# Reading a minibinder interface on a 2Fe-2S ferredoxin domain

## The target and its site

The target is a bacterial protein containing a (2Fe-2S) ferredoxin domain, and the sequence here may be only one domain of it. Proteins of this family typically carry an iron-sulfur cluster and pass electrons.

Target sequence: METSKDVKKIRVVICSGTTCYLMGASELFGLEKALGEPLASRITIEGSPCMNLCKGGEYGKAPFVKVNDTLISTATVHKVIEEIRRQVSL

The site centers on a helix with Thr18, Thr19, Tyr21, Leu22, Met23 and Ser26, continuing to Phe29 and Glu32. Beside it lie the strand residues Ile45, Glu46 and Gly47, and the loop residues Ser16, Gly17 and Cys50. It is mostly greasy and aromatic, with polar and acidic edges.

The binder is a 68-residue, three-helix minibinder.

Starting design: SDDDDDDRRELIRKIARNARPVWRELNRNGDGDGDFRRIRRRIKRKIRRIIRAVDRGDEDEILDIASD

Folding the sequences together gives this model.
Amino acid sequence: METSKDVKKIRVVICSGTTCYLMGASELFGLEKALGEPLASRITIEGSPCMNLCKGGEYGKAPFVKVNDTLISTATVHKVIEEIRRQVSL
Amino acid sequence: SDDDDDDRRELIRKIARNARPVWRELNRNGDGDGDFRRIRRRIKRKIRRIIRAVDRGDEDEILDIASD
């Protein structure tokens, strides 16, 4: 069920599986600090169990982050911030 | 194929290399993310099991623990 989008909150879901942690996802939980204001107040950050996205390489390599509906593989703080800025500008 | 096995072995090597440093980091940074405390506890236990599997050289066990 769709809700209002006037709030402009971007949902950031960080893969919290063991493989993603071992590949660098722990740094991604400092994303709000790296973003700084005003962008930090425009996002929400959630952890999600690993969805086996790293098997077979079909979706790319760990770590994985979703910014709303966009999947980022080999995620870094920089890549995630770039995607957040792109979506804020839409 | 042989390329798939090489990718799997490379993943195992990266996991084995990172297990102890990440374990130490998680123990030092036990603060700061109450939203993820339950997940962090599970991951800490799994990384400890991975470290034991690395010490035994059991590559299949490493992936089994990491992928659950």
């Amino acid at each position: 069920m769709e809700t209002s989008k006037d709030v402009k909150k971007i949902r950031v879901v960080i893969c919290s599986g063991t493989t993603c942690y071992l590949m660098g996802a722990s740094e991604l939980f400092g994303l709000e600090k790296a973003l700084g204001e005003p962008l930090a107040s425009r996002i929400t950050i959630e952890g999600s169990p690993c969805m086996n996205l790293c098997k077979g390489g079909e979706y790319g390599k760990a770590p994985f982050v979703k910014v709303n509906d966009t999947l980022i593989s080999t995620a870094t703080v920089h890549k995630v911030i770039e995607e957040i800025r792109r979506q804020v500008s839409l | 194929s042989d390329d798939d096995d090489d990718d799997r072995r490379e993943l195992i090597r990266k996991i084995a290399r990172n297990a102890r440093p990440v374990w130490r980091e998680l123990n030092r940074n036990g603060d700061g993310d109450g939203d993820f405390r339950r997940i962090r506890r599970r991951i800490k236990r799994k990384i400890r099991r991975i470290i034991r599997a690395v010490d035994r050289g059991d590559e299949d066990e490493i992936l089994d623990i990491a992928s659950d």

Its helix 1 lies along Tyr21, Leu22 and Met23. Phe36, in the loop before helix 2, meets Phe29 and the strand. Helix 2 covers Ser16, Thr18, Tyr21 and Leu22, and helix 3 reaches Thr19.

Every structure and binding outcome below is computed; nothing has been measured. Each variant is built from the template, meaning the best design so far, and compared with it. The template changes only when a variant is predicted to bind better.

## Helix faces, loop and third helix

Would you expect L11K, F36Y, K46L and I47L together to help this binder engage the target?

Prediction: No, the set should hinder engagement, and the template stays. In the template, Leu11 packs against the target's Met23, Phe36 against Phe29, Ile45, Glu46 and Gly47, Lys46 against Thr18, and Ile47 against Leu22. The variant's placement is too uncertain to read new contacts, and four edits at once leave no single culprit.

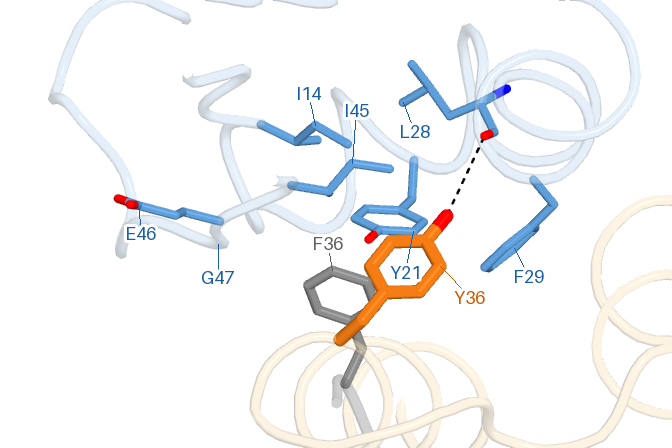
Close-up of F36Y, with the old side chain gray, the new one orange, and target residues Phe29, Ile45, Glu46 and Gly47 among those in blue. Here and below, any dashes link polar atoms that lie close in one sampled model; the description keeps to bonds found in a majority of the models.

True or false: with A66Q, the binder no longer binds the target as well as the template.

Prediction: True, it binds less well, so Ala66 stays. This helix 3 residue uses its own backbone to hydrogen-bond with the target's Thr19. Gln could in principle still do that, but its side chain is much larger, and crowding may be the cost. The variant has no dependable modelled pose to confirm it.

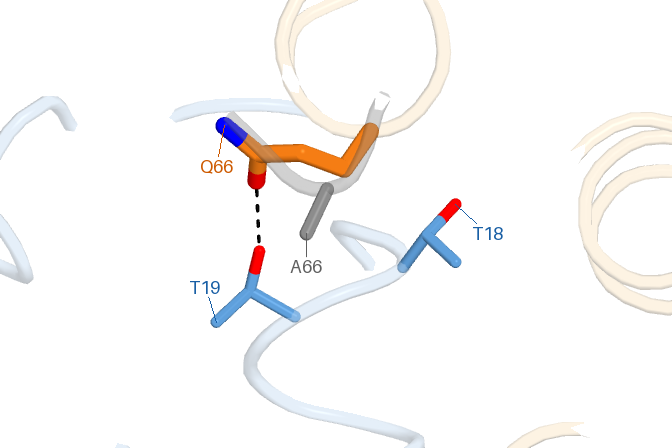
Close-up of A66Q beside target residues Thr18 and Thr19.

Does binding survive F36W intact?

Prediction: Yes, intact; the variant roughly ties with the template, which is kept. Phe36 packs on the target's Phe29, Ile45, Glu46 and Gly47. Trp is also large and aromatic, which probably explains the tolerance, though its own contacts can't be read with confidence.

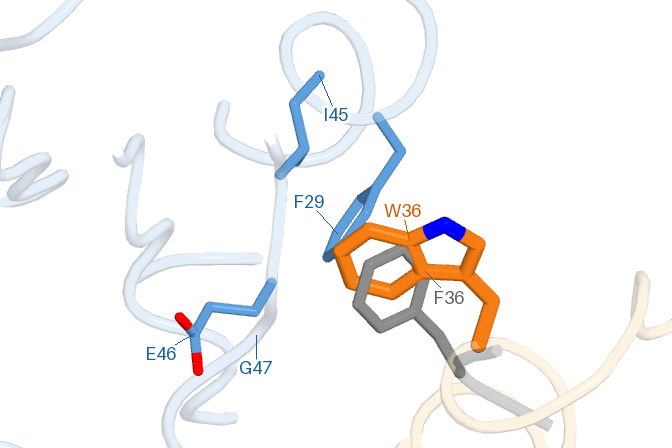
Close-up of F36W with target residues Phe29, Ile45, Glu46 and Gly47.

## The middle of helix 2

Determine whether binding rises after I43H.

Prediction: No, it stays flat, and the template keeps Ile43. The Ile packs on the target's Tyr21. His43 still does, while adding contact with Thr18 and a side-chain hydrogen bond to the backbone of Ser16. Nearby, the binder's Ile47 also gains contact with Tyr21. The extra contacts bring no predicted gain, perhaps because a greasy side chain was given up for them.

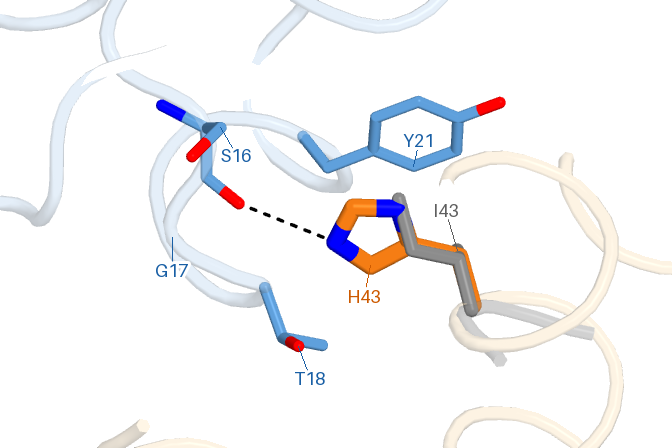
Close-up of I43H near target residues Ser16, Gly17, Thr18 and Tyr21, with the old binder laid onto the new pose.

Had the design carried I47E, would the binder have held onto the target more firmly?

Prediction: No, less firmly, so the edit is dropped. Ile47 packs on the target's Leu22, a nonpolar partner. Glu brings a negative charge to that greasy spot, a likely reason for the loss, although the variant's modelled position is unreliable.

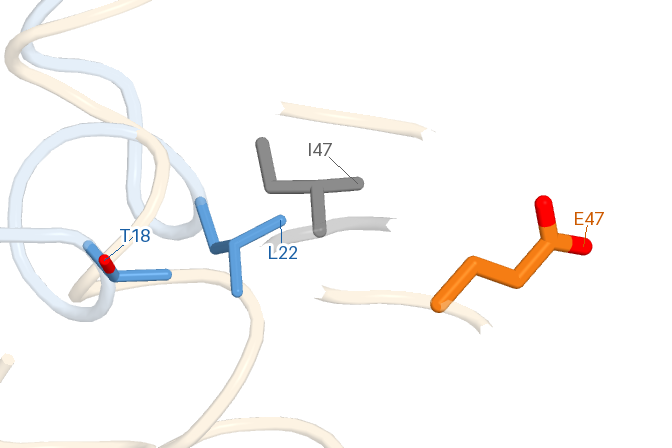
Close-up of I47E with target residues Thr18 and Leu22, the variant laid onto the earlier design's pose.

## Contacts spread over the three helices

Does the combination N18I, I39L, I50N and A66E hurt the binder's binding?

Prediction: Yes, it hurts binding, and none of the four is kept. The template's Asn18 side chain hydrogen-bonds to the backbone of the target's Leu22, Ile39 packs on Ser16 and Gly47, Ile50 grazes Thr18 and Leu22, and the backbone of Ala66 bonds to Thr19. No trustworthy new contacts are available, so the loss can't be assigned to one edit.

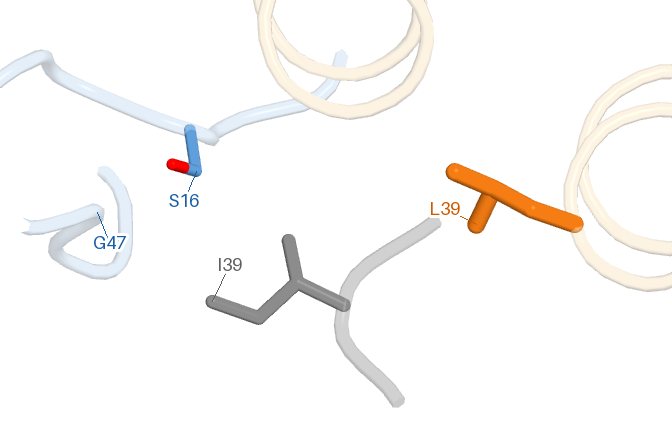
Close-up of I39L with target residues Ser16 and Gly47, the variant laid onto the earlier design's pose.

Would you expect K14I, N18R, N29D and I43E together to help this binder engage the target?

Prediction: No, engagement seems unaffected, and the template stands. Lys14 packs on the target's Met23, Asn18 bonds to the Leu22 backbone, and Ile43 packs on Tyr21; Asn29 has no steady target contact. With the new pose unclear, the contacts don't explain the tie. Gains and losses may cancel among the four.

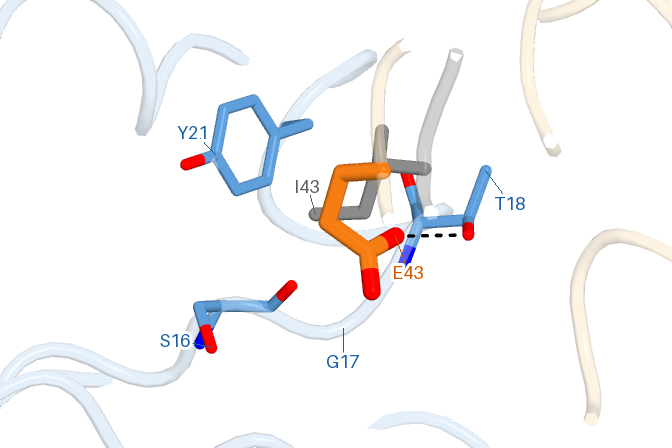
Close-up of I43E with target residues Ser16, Gly17, Thr18 and Tyr21.

True or false: with K14W, I39T, I43R and A66L, the binder no longer binds the target as well as the template.

Prediction: True, it binds less well, and the template is unchanged. The edits replace Lys14 at the target's Met23, Ile39 at Ser16 and Gly47, Ile43 at Tyr21, and Ala66 at Thr19. How the new side chains sit is unresolved, so blame can't be divided among them.

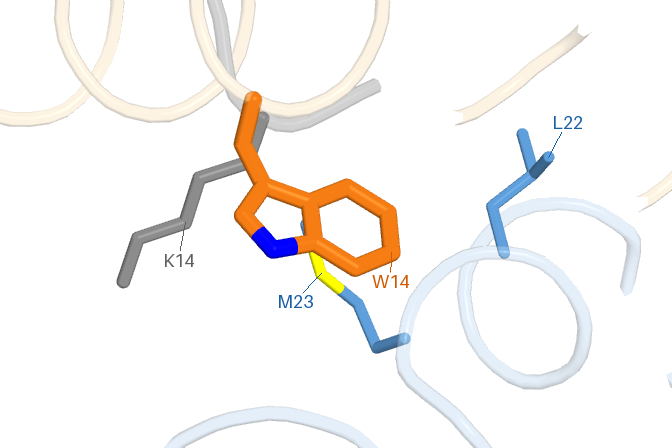
Close-up of K14W with target residues Leu22 and Met23, the variant laid onto the earlier design's pose.

## Helix 2 beside Thr18 and Tyr21

Does binding survive K46R intact?

Prediction: Yes, intact, with no gain, so Lys46 remains. Lys46 packs on the target's Thr18, and Arg46 does the same. Both are long and positively charged, which fits the even result.

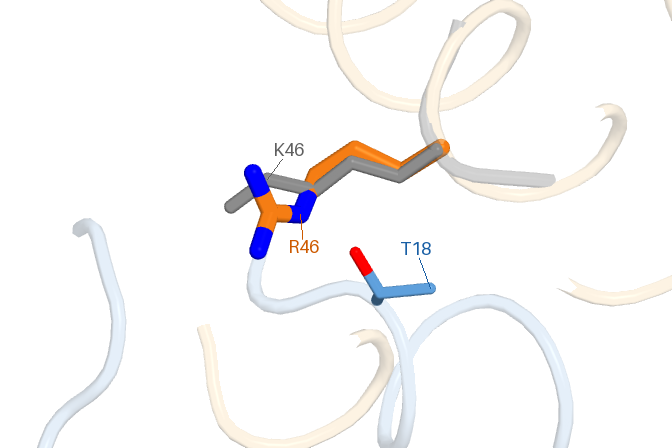
Close-up of K46R with target residue Thr18.

Determine whether binding rises after I43Q.

Prediction: Yes, it rises, and this variant becomes the template. Ile43 packs on the target's Tyr21. Gln43 keeps that contact, adds Thr18, and hydrogen-bonds through its side chain to both Thr18 and the backbone of Ser16. The bond to Thr18 is the one His43 lacked, so it may account for the difference.

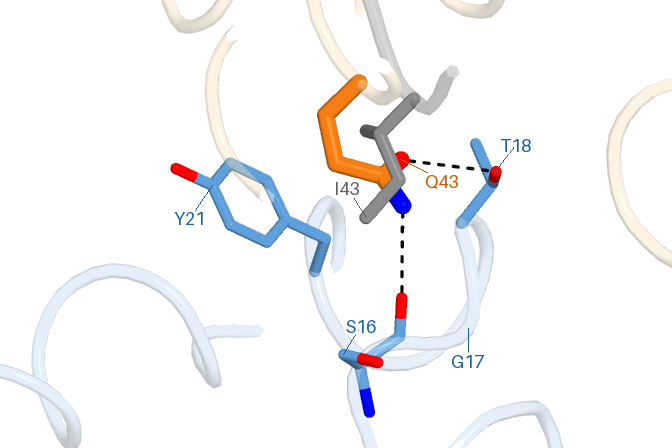
Close-up of I43Q with target residues Ser16, Gly17, Thr18 and Tyr21.

## Helix 1's start and the loop before helix 2

Had the design carried L11A, would the binder have held onto the target more firmly?

Prediction: No, less firmly, so Leu11 stays. In the current template, Leu11 only grazes the target's Thr19 and Met23. Ala is smaller and probably gives up even that modest nonpolar contact, though the variant's pose is not settled.

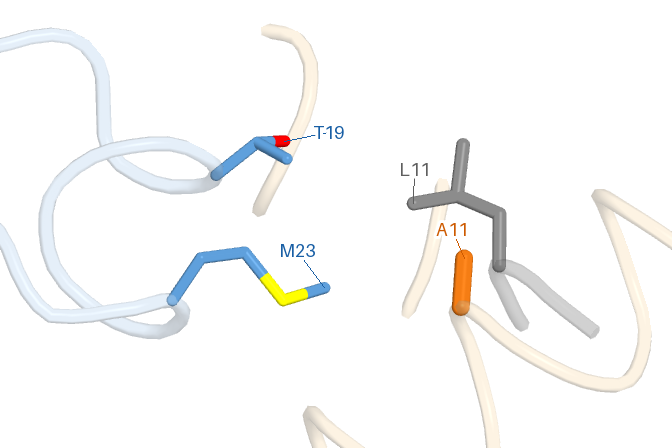
Close-up of L11A with target residues Thr19 and Met23.

Does D35R hurt the binder's binding?

Prediction: No, it helps, and by a large margin; the variant is the new template. Asp35 has no steady target contact, whereas Arg35 forms a salt bridge with the target's Glu32. Opposite charges attract, the likely source of the gain. It comes even though the binder's Asp33 now sits near Glu32 with the same charge.

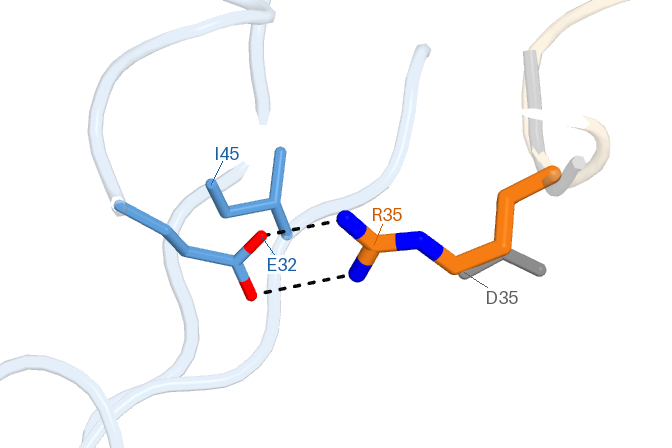
Close-up of D35R with target residues Glu32 and Ile45.

Would you expect F36Y, now on its own, to help this binder engage the target?

Prediction: No, it should hinder engagement, and Phe36 is kept. Phe36 packs on the target's Phe29 and Ile45; Tyr36 holds only Phe29. The added polar hydroxyl probably suits this greasy pocket less well.

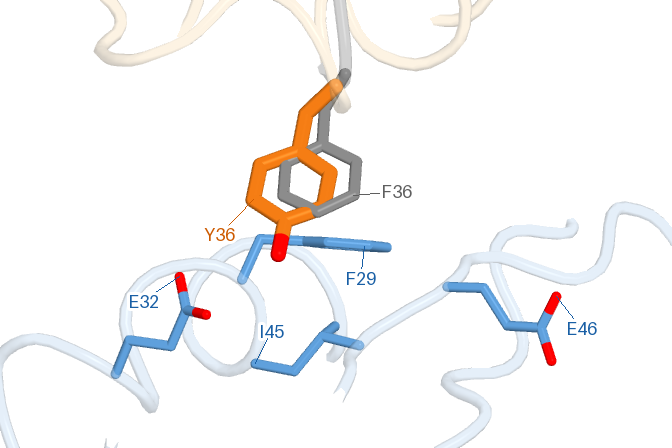
Close-up of F36Y with target residues Phe29, Glu32, Ile45 and Glu46.

True or false: with F36Q, the binder no longer binds the target as well as the template.

Prediction: True, and the drop is large; the template stays. Gln is polar and has no aromatic ring, so it is a poor substitute for Phe against the target's Phe29 and Ile45. That is an inference, since the variant's pose is too doubtful to show its contacts.

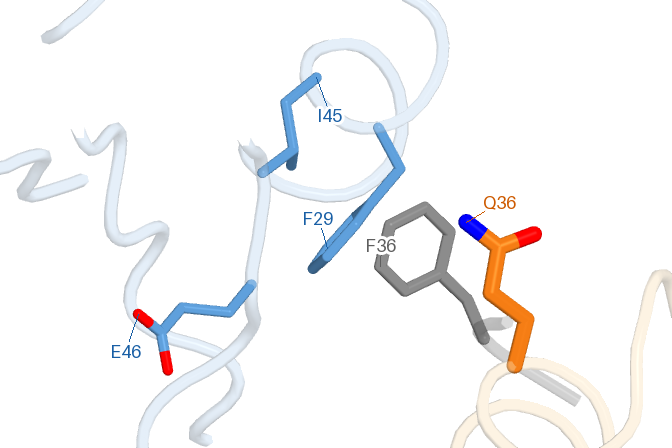
Close-up of F36Q with target residues Phe29, Ile45 and Glu46, the variant laid onto the earlier design's pose.

Does binding survive L11F, N18D, R35M and I50V intact?

Prediction: No, it weakens greatly, and all four are discarded. The binder shifts on the target. Met35 loses the salt bridge to Glu32 and packs instead on the target's Leu35, Ala40, Ile43 and Ile45. Phe11 packs on Thr19, Asp18 merely grazes Leu22, and Val50 lightly meets Thr18. Elsewhere, the binder's Phe36 loses Phe29 and Ile39 loses Ser16. The lost charge pairing may contribute, but the edits can't be separated.

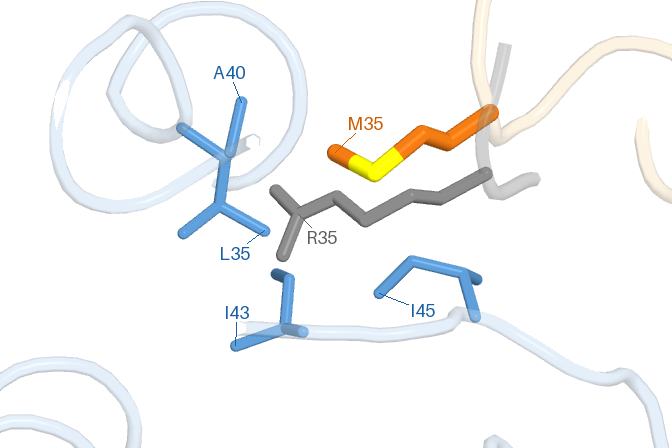
Close-up of R35M with target residues Leu35, Ala40, Ile43 and Ile45, the old binder laid onto the new pose.

## Helix 1 along Tyr21, Leu22 and Met23

Determine whether binding rises after L26R.

Prediction: No, it stays flat, and Leu26 is retained. Leu26 packs on the target's Tyr21, while Arg26 finds no steady partner. The binder's Ile47 picks up Tyr21, and its Glu25 hydrogen-bonds to Ser26 but sits close to the like-charged Glu27. These gains may offset the lost contact.

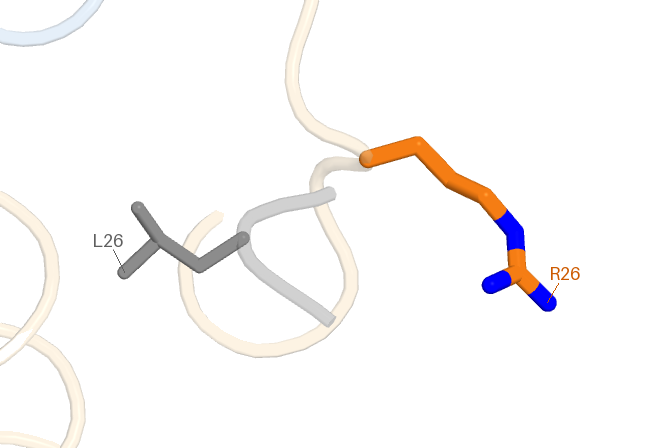
Close-up of L26R, the old binder laid onto the new pose, with no target residue close enough to be drawn.

Had the design carried I15L, would the binder have held onto the target more firmly?

Prediction: Yes, more firmly, and Leu15 enters the template. Ile15 packs on the target's Leu22; Leu15 keeps it and adds Met23. The two side chains are equally greasy and similar in size, so the wider nonpolar contact is the likely benefit.

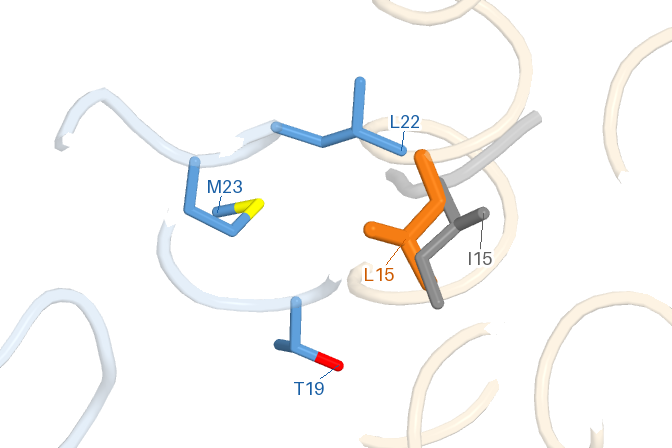
Close-up of I15L with target residues Thr19, Leu22 and Met23.

## Helix 2 and the binder's edges

Does I39P hurt the binder's binding?

Prediction: Yes, it hurts binding badly, so Ile39 stays. Ile39 packs on the target's Ser16 and Phe29, and Pro39 makes no steady contact at all. Losing that nonpolar contact is a probable part of the cost.

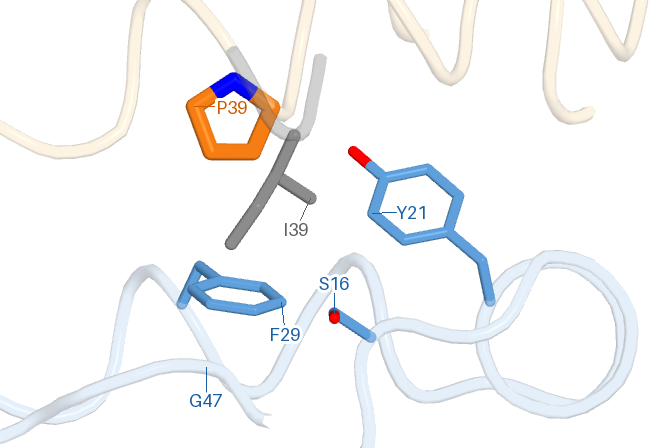
Close-up of I39P with target residues Ser16, Tyr21, Phe29 and Gly47.

Would you expect G34P, I47A, I65V and D68Q together to help this binder engage the target?

Prediction: Yes, the set should help, and it is carried forward. Ile47 packs on the target's Tyr21 and Leu22, while the smaller Ala47 just brushes Leu22. Val65 lightly meets Thr18, Gln68 grazes Gly17 and Thr18, and Pro34 touches nothing steadily. The binder's Ile39 gains Tyr21. The contacts don't show which edit matters most.

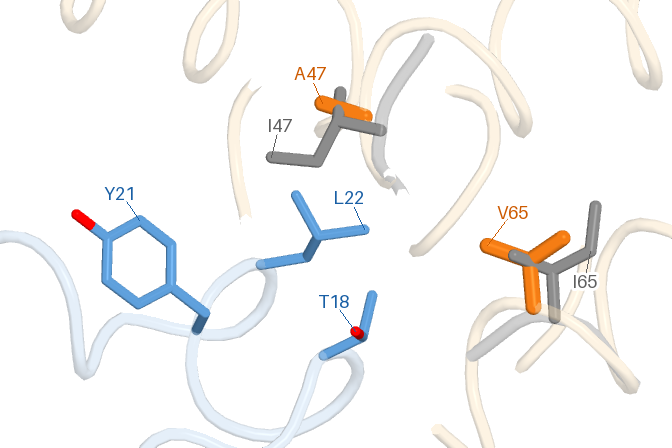
Close-up of I47A and I65V with target residues Thr18, Tyr21 and Leu22.

## The best design

That last variant is the overall best, predicted to bind far better than the starting design. It carries I15L, G34P, D35R, I43Q, I47A, I65V and D68Q.

Final sequence: SDDDDDDRRELIRKLARNARPVWRELNRNGDGDPRFRRIRRRQKRKARRIIRAVDRGDEDEILDVASQ

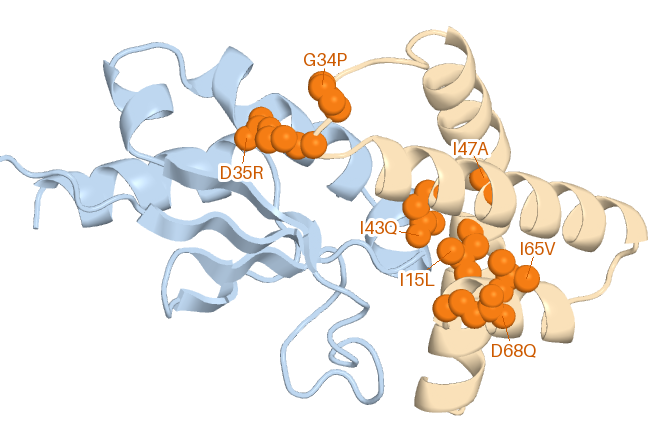
The whole final complex, target pale blue and binder pale orange, with side chains that differ from the start shown as orange spheres.

## What this target wants from a binder

The predictions favor a greasy helix 1 along Tyr21, Leu22 and Met23. Leu suits position 15, and Leu11 is worth keeping over Ala despite its light touch. Leu26 is more replaceable. Asn18 bonds to the Leu22 backbone in the final model, but its edits always came with others, so its own worth is untested.

In the loop, position 35 favors a positive charge facing Glu32. Position 36 favors a large, nonpolar aromatic: Phe or Trp, with Tyr weaker and Gln much worse.

On helix 2, keep Ile39 and avoid Pro there. Gln43 is the best side chain seen at its position, bonding to Ser16 and Thr18 while still packing on Tyr21. Position 46 accepts Lys or Arg. At 47, avoid Glu against Leu22; Ala is acceptable at least within the final set. On helix 3, small Ala66 is the safe choice, since Gln alone is predicted to weaken binding, and sets containing Glu or Leu there also did worse.